The target is a DNA binding protein from unclassified Microviridae.

Target sequence: MILKVFSVFDSKLQVFNTPFFSRSAADASRSFSDLVRDSRTTVGQHPDDFFLYEIGQYSDETGELVASAPTQIAAATAFVSTIEDPKAAAPAKAEV

Starting binder: HEKKVELLVMYKNKKTGQITIKPLIVTKSKFKEYLNSPEWVFKFSEEDDEYYLEYIKNPDEPYNIYLIIDPKYLQ

The predicted pose of the binder on its target:
Amino acid sequence: MILKVFSVFDSKLQVFNTPFFSRSAADASRSFSDLVRDSRTTVGQHPDDFFLYEIGQYSDETGELVASAPTQIAAATAFVSTIEDPKAAAPAKAEV
Amino acid sequence: HEKKVELLVMYKNKKTGQITIKPLIVTKSKFKEYLNSPEWVFKFSEEDDEYYLEYIKNPDEPYNIYLIIDPKYLQ
Repeated sequence: MILKVFSVFDSKLQVFNTPFFSRSAADASRSFSDLVRDSRTTVGQHPDDFFLYEIGQYSDETGELVASAPTQIAAATAFVSTIEDPKAAAPAKAEV
Repeated sequence: HEKKVELLVMYKNKKTGQITIKPLIVTKSKFKEYLNSPEWVFKFSEEDDEYYLEYIKNPDEPYNIYLIIDPKYLQ
């Protein structure tokens, strides 16, 4: 199985936390949502500072770890409030 | 206190494949509306082990829209 590698980025300290594995970005986002919605965690207390990134892949069959350029999956602030219309809350369009 | 369904919305850039995820909380009635809508196609990703709805009325937009469904809402 190929697992994806994720890390929570602390933008105030400019550091990536210890990475973790998940089967999908959706599953990693569920775990991240739990941290954001827990007022006892640093992420929950300071959501403006934290972002979920995908940073690589891992094979649990070969033990092979492959890094990728870090790409932002979600901002913690997205989990503080809810959206009501998936078509209206899309990321900003690129310039023409 | 009406029961809600929590979905994850995934936006995937058509050119780069970069994804952005946001939570979407809707009523059960709205969730059923999505499931029955001709604008949303129900699929399963074996790679991700995820059930989802793909929006098909977005040909000119820079991103695809997927609603990721927790299996507990499909029982």

All the structures and binding changes described here were predicted by computer, not measured.

For the Leu24→Tyr variant, predicted affinity rose. Leu24, in the binder's second strand, lay against the target's Ile83, Glu84 and Pro86. Tyrosine kept the contacts with Ile83 and Pro86, and its neighbors gained backbone hydrogen bonds: Pro23 to the target's Ile83, and Ile25 to its Thr82. The broad ring may have helped settle this target loop along the strand. This variant became the baseline.

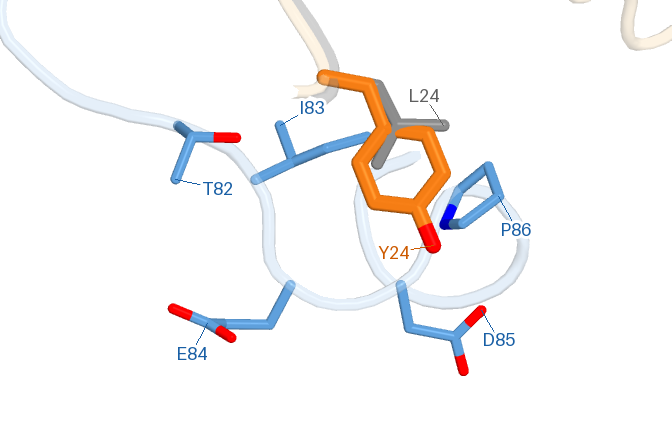
Leu24→Tyr beside target residues Thr82 to Pro86, with the old side chain in gray, the new one in orange and the target in blue. These views use one predicted model apiece and draw its polar contacts as dashes; a bond that most other predictions lack is treated as absent in the text.

Applied to the baseline, Glu47→Tyr and Ile68→Lys strongly disfavored predicted binding. Glu47, in a binder loop, had only grazed the target's Arg23, while Ile68, in the fifth strand, rested on its Ala26. The variant had no reliable modelled pose. Putting a charge against a small nonpolar residue is a plausible problem, but neither edit was tested alone.

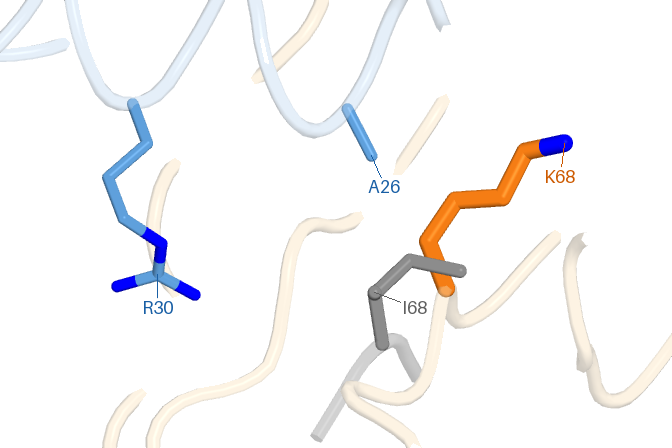
Ile68→Lys near the target's Ala26 and Arg30.

With Tyr24→Leu and Leu67→Phe, the binder was expected to bind less tightly. The restored leucine touched the target's Ile83 but no longer its Pro86. In the fifth strand, Phe67 met that proline as Leu67 had, though the binder's Trp40 lost contact with it. Undoing the earlier gain could account for the decline, so the effect of phenylalanine remained unclear.

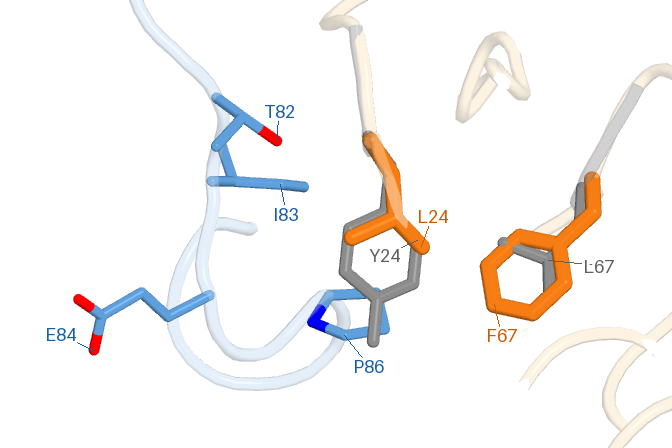
Tyr24→Leu and Leu67→Phe with the target's Thr82, Ile83, Glu84 and Pro86.

As for Glu47→Thr and Glu50→Ile, the binder ended up binding far worse in the prediction. Position 47 stayed at the fringe of the target's Arg23. Glu50, in the fourth strand, had hydrogen-bonded to the target's Ser24, leaned on Ala26 and formed a salt bridge with Arg30. Isoleucine can make neither polar interaction and only skimmed Ser24 and Ala26. The binder's Asp48 also lost its salt bridge to the target's Lys4. Position 50 looked the likelier cause, though this pair could not establish that.

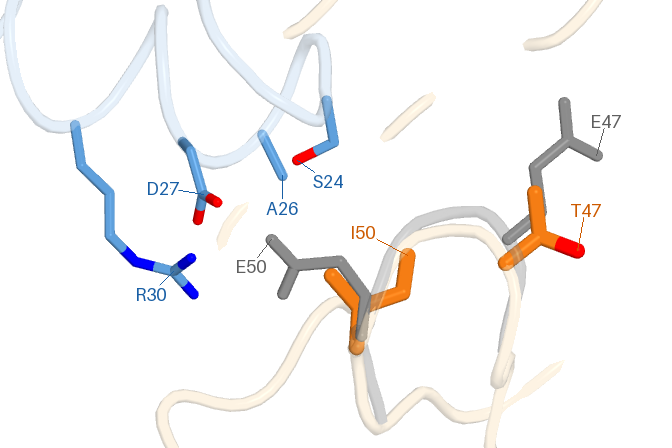
Glu50→Ile and Glu47→Thr with the target's Ser24, Ala26, Asp27 and Arg30.

For the Asp70→Gln variant, predicted affinity stayed about level. The aspartate, in a binder loop, had made only glancing contact with the target's Arg30, and the longer glutamine lay against it. Closer contact may have offset the loss of a negative charge near the arginine. The baseline kept Asp70.

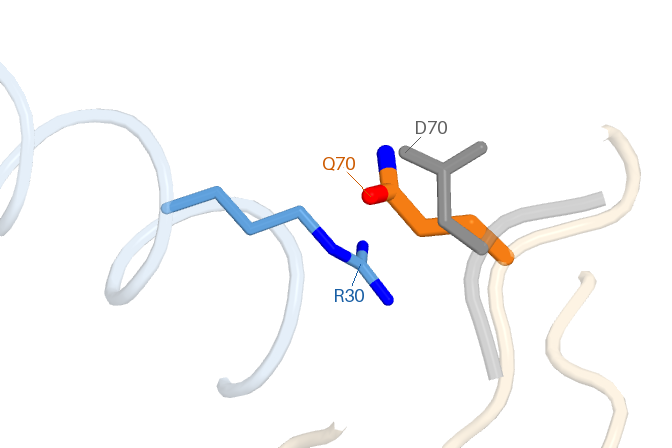
Asp70→Gln next to the target's Arg30.

Introducing Ile21→Asn and Ile69→Val weighed heavily against predicted binding. Ile21, in the second strand, had nestled among the target's Ala25, Ser29 and Ile73 and shared a backbone hydrogen bond with Ile73. The loop residue Ile69 had only brushed the target's Arg30. No dependable pose emerged for the variant. A polar amide seems a poor match for the largely nonpolar site around position 21, but the valine may have contributed too.

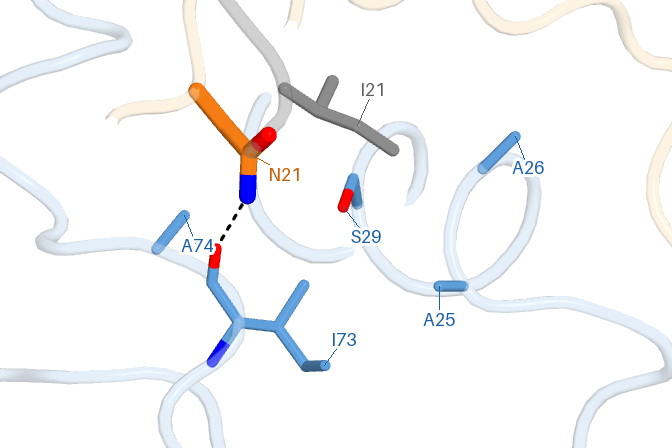
Ile21→Asn among the target's Ala25, Ala26, Ser29, Ile73 and Ala74.

With Leu67→His, the binder was expected to bind much less tightly. Leucine had sat against the target's Pro86, whereas histidine hardly reached it, and the binder's Trp40 lost its contact there as well. A proline ring offers a nonpolar surface, which the more polar histidine probably covered less well.

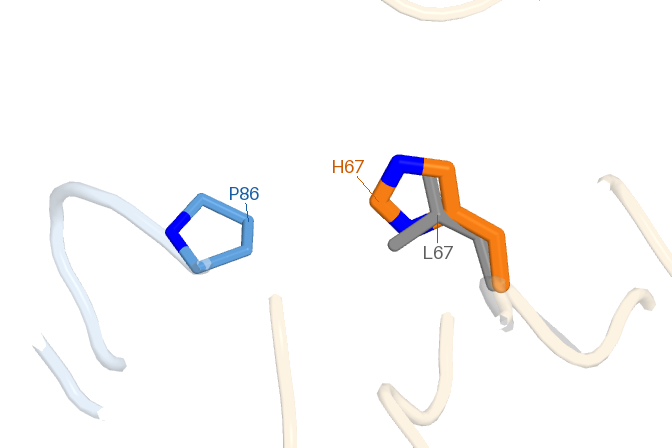
Leu67→His beside the target's Pro86.

After Tyr34→Met, the modelled binder ended up binding worse. Tyr34, in the binder's helix, had just grazed the target's Pro86. Methionine made no lasting target contact, while the binder's Ile65 gained one with that proline. These small changes do not readily explain the decline.

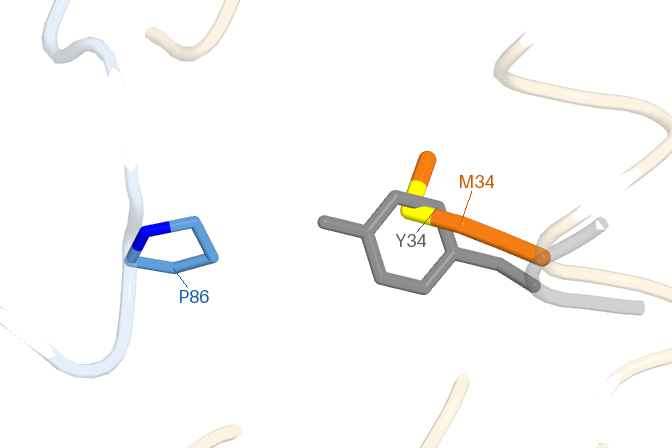
Tyr34→Met near the target's Pro86.

For the Glu50→Tyr variant, predicted affinity fell sharply. Tyrosine still lay against the target's Ser24 and Ala26, but the hydrogen bond to Ser24 and the salt bridge to Arg30 were gone. Covering the same surface apparently could not replace what the carboxylate provided.

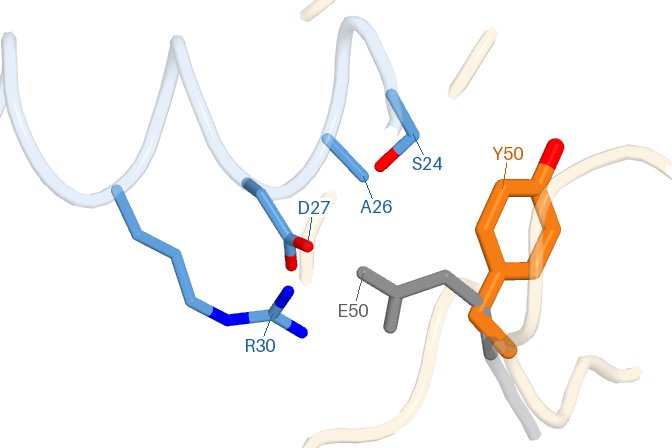
Glu50→Tyr with the target's Ser24, Ala26, Asp27 and Arg30.

Together, Lys22→Arg and Pro23→Arg, both in the second strand, disfavored predicted binding. Arg22 kept the lysine's contact with the target's Ile83 and traded a hydrogen bond to the backbone of Ala89 for a salt bridge with Glu95. Pro23 had rested on the target's Ala78 and Phe79. Arg23 lost the first contact and added a hydrogen bond to the backbone of Phe79, but it also brought a positive charge close to the target's Arg37. That repulsion may have outweighed the new bonds, although the two edits cannot be separated.

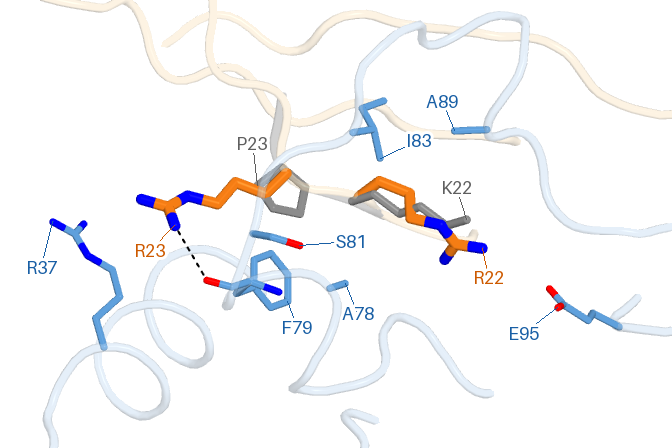
Lys22→Arg and Pro23→Arg with target residues including Arg37, Phe79, Ile83 and Glu95.

With Pro23→Gly, the binder was expected to bind about as tightly as before. Glycine gave up the ring's contacts with the target's Ala78 and Phe79, and the binder's Asp48 lost its salt bridge to the target's Lys4. However, glycine has the backbone NH that proline lacks, and it formed a backbone hydrogen bond with Ala78, which the binder's Lys22 now touched too. Gains and losses seem to have balanced, and Pro23 stayed in the baseline.

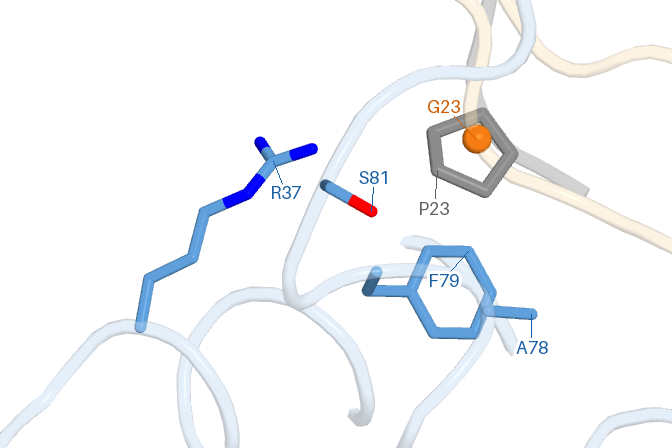
Pro23→Gly near the target's Arg37, Ala78, Phe79 and Ser81.

As for Tyr11→Arg, predicted binding ended up worse. Tyr11, in the first strand, had hydrogen-bonded to the backbone of the target's Pro86 and touched Pro86, Ala89, Ala90 and Pro91. Arginine instead formed a salt bridge with the target's Glu95, and the pose shifted, with the binder's Lys22 losing its hold on Ile83 and Ala89. A stretch rich in proline and alanine probably suits an aromatic ring better than a flexible, charged side chain.

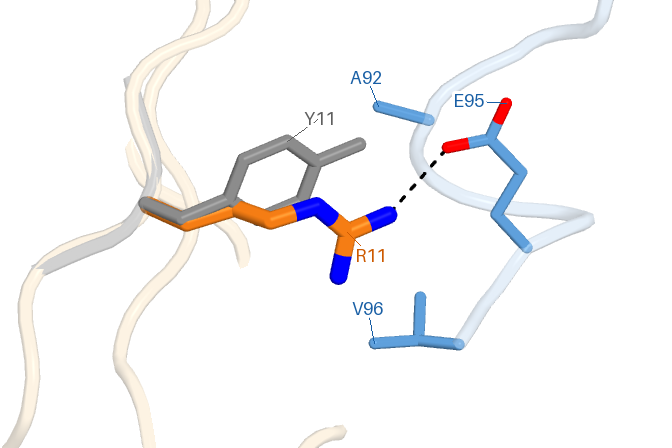
Tyr11→Arg with the target's Ala92, Glu95 and Val96, with the old binder laid onto the new pose.

For the Leu67→Lys variant, predicted affinity dropped steeply. Unlike leucine, lysine held no steady contact with the target, and the binder's Tyr11 lost both its packing and its hydrogen bond at the target's Pro86. Like the histidine result, this suggested that a nonpolar residue at 67 helps hold the proline where other binder residues can reach it.

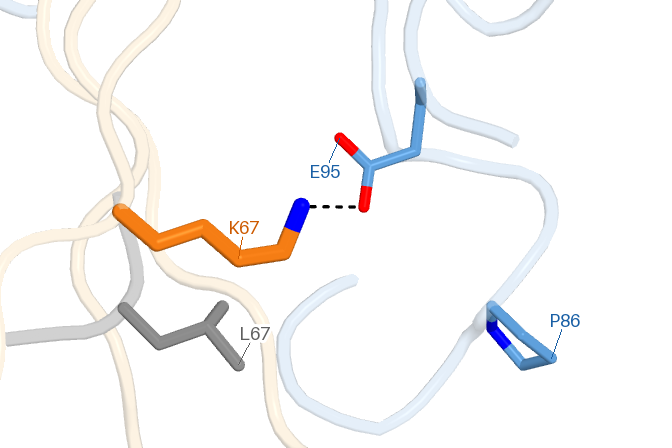
Leu67→Lys with the target's Pro86 and Glu95.

Applied alone to the baseline, Glu50→Ile strongly disfavored predicted binding. Again the hydrogen bond to the target's Ser24 and the salt bridge to its Arg30 disappeared, leaving only faint contact with Ser24 and Ala26. This edit was therefore enough to cause a large loss without the earlier Glu47→Thr.

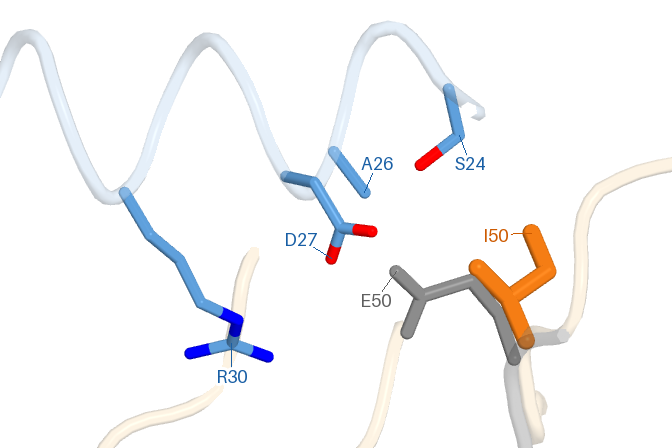
Glu50→Ile with the target's Ser24, Ala26, Asp27 and Arg30.

With Ile19→Gln and Glu50→Gln, the binder was expected to bind far less tightly. In the second strand, Ile19's packing against the target's Ile73 gave way to light touches on Lys4, Ala25, Gln72 and Ile73. Gln50, shaped like glutamate but uncharged, kept neither the bond to the target's Ser24 nor the bridge to its Arg30. The binder's Asp48 also parted from Lys4. The result fits a need for negative charge at 50, though the edit at 19 may share the blame.

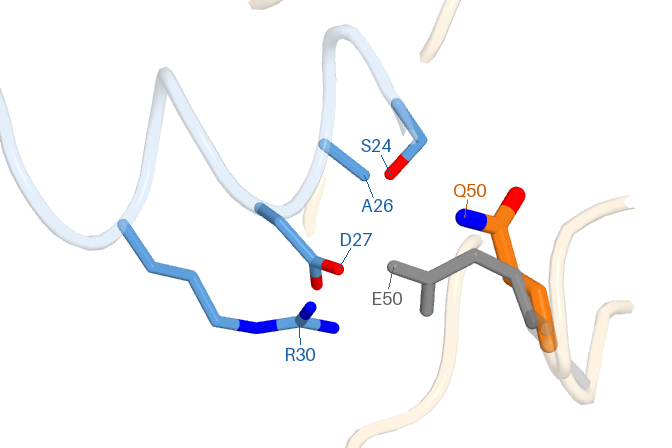
Glu50→Gln with the target's Ser24, Ala26, Asp27 and Arg30.

Given Lys22→Ile and Glu61→Lys, the binder ended up with better predicted binding. Ile22 gave up the lysine's hydrogen bond to the target's Ala89 but lay against both Ala78 and Ile83, a natural setting for a branched nonpolar side chain. Position 61, in a loop, had no stable target contact before or after.

Elsewhere, the binder's Tyr24 gained packing and a backbone-directed hydrogen bond at the target's Glu84, and Asn13 bonded to the backbone of the target's Val96. A few contacts lapsed, including the backbone bond between the binder's Pro23 and the target's Ile83. The contacts point toward Ile22, but neither edit was isolated. Both were carried into the new baseline.

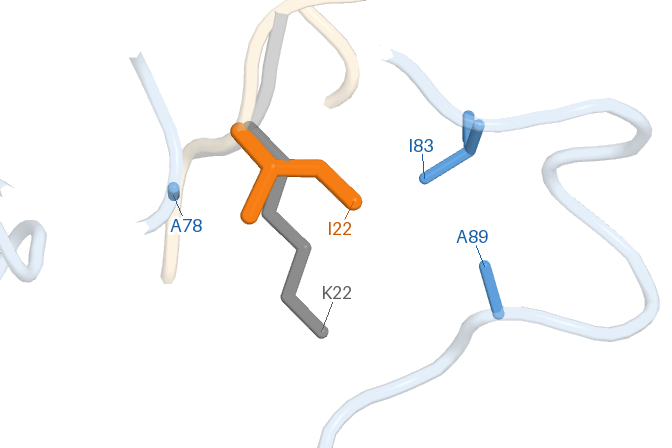
Lys22→Ile with the target's Ala78, Ile83 and Ala89.

For the Pro23→His variant, predicted affinity fell. Histidine kept the contact with the target's Phe79 and replaced packing against Ala78 with a backbone hydrogen bond, while the binder's Tyr24 lost its packing against the target's Glu84. Glycine had made the same bond without a net penalty, albeit on the previous baseline, so a bulky side chain may fit poorly here.

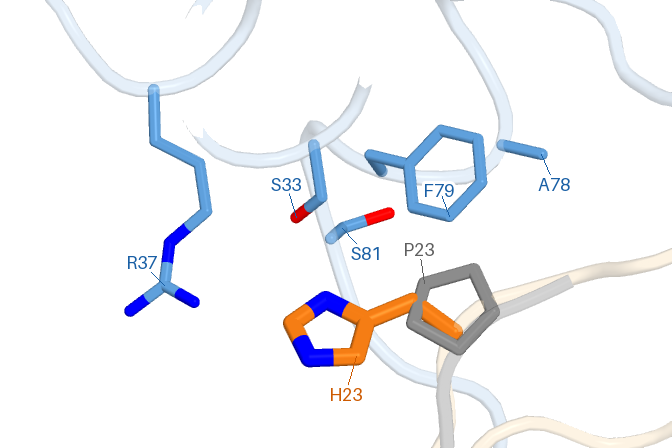
Pro23→His with target residues including Arg37, Ala78 and Phe79.

Applied to the baseline, Lys3→Glu was roughly neutral for predicted binding. Neither side chain, in a loop near the binder's N-terminus, made a persistent target contact, which probably explains why reversing the charge mattered so little. Lys3 was retained.

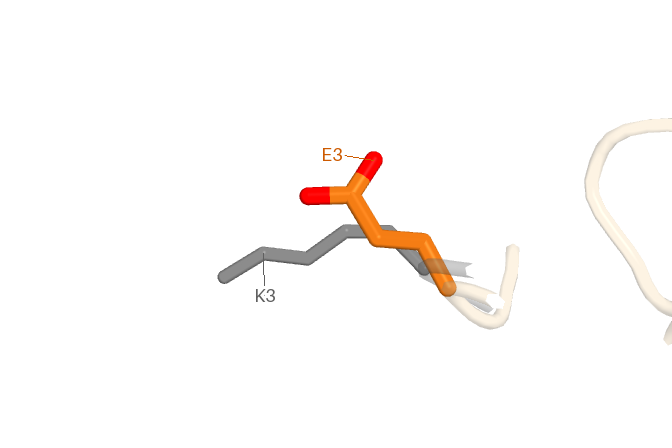
Lys3→Glu, with no target residue close enough to be drawn.

The best design overall combined Leu24→Tyr, Lys22→Ile and Glu61→Lys. It had a confidently modelled interface and was predicted to bind far better than the starting binder.

Final binder: HEKKVELLVMYKNKKTGQITIIPYIVTKSKFKEYLNSPEWVFKFSEEDDEYYLEYIKNPDKPYNIYLIIDPKYLQ

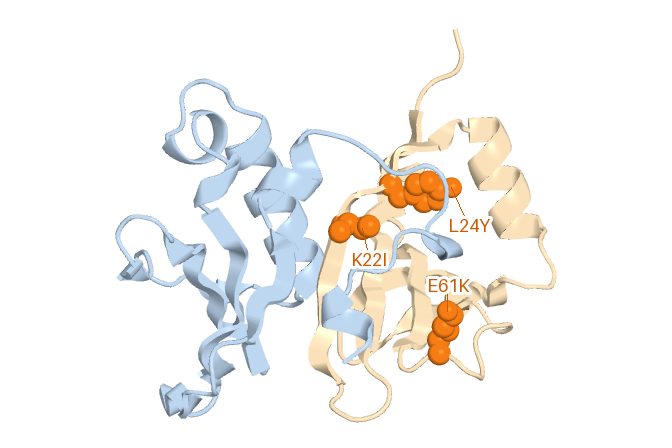
The final complex, with the target in pale blue, the binder in pale orange and the side chains that differ from the start as orange spheres.

Against this target, the predictions favor a mostly nonpolar second strand. The binder's Ile19 and Ile21 meet the target's Ile73, and Ile22 meets its Ala78 and Ile83, although the evidence for all three comes from paired edits. Position 23 does best small, as proline or glycine, and position 24 prefers tyrosine to leucine.

Around the target's Pro86, they favor leucine at binder position 67 and tyrosine at 11 and 34. On the polar side of the interface, they favor glutamate at 50, where it reaches the target's Ser24 and Arg30, with the binder's Ile68 covering the nearby Ala26.

The changes to avoid, by these predictions, are removing the carboxylate at 50, putting polar or charged residues at 67, and swapping the ring at 11 for arginine. Bulk or positive charge at 23 also looks risky, as do polar replacements for the isoleucines at 19, 21 and 68. Positions 3 and 70 each tolerated the edit tried there.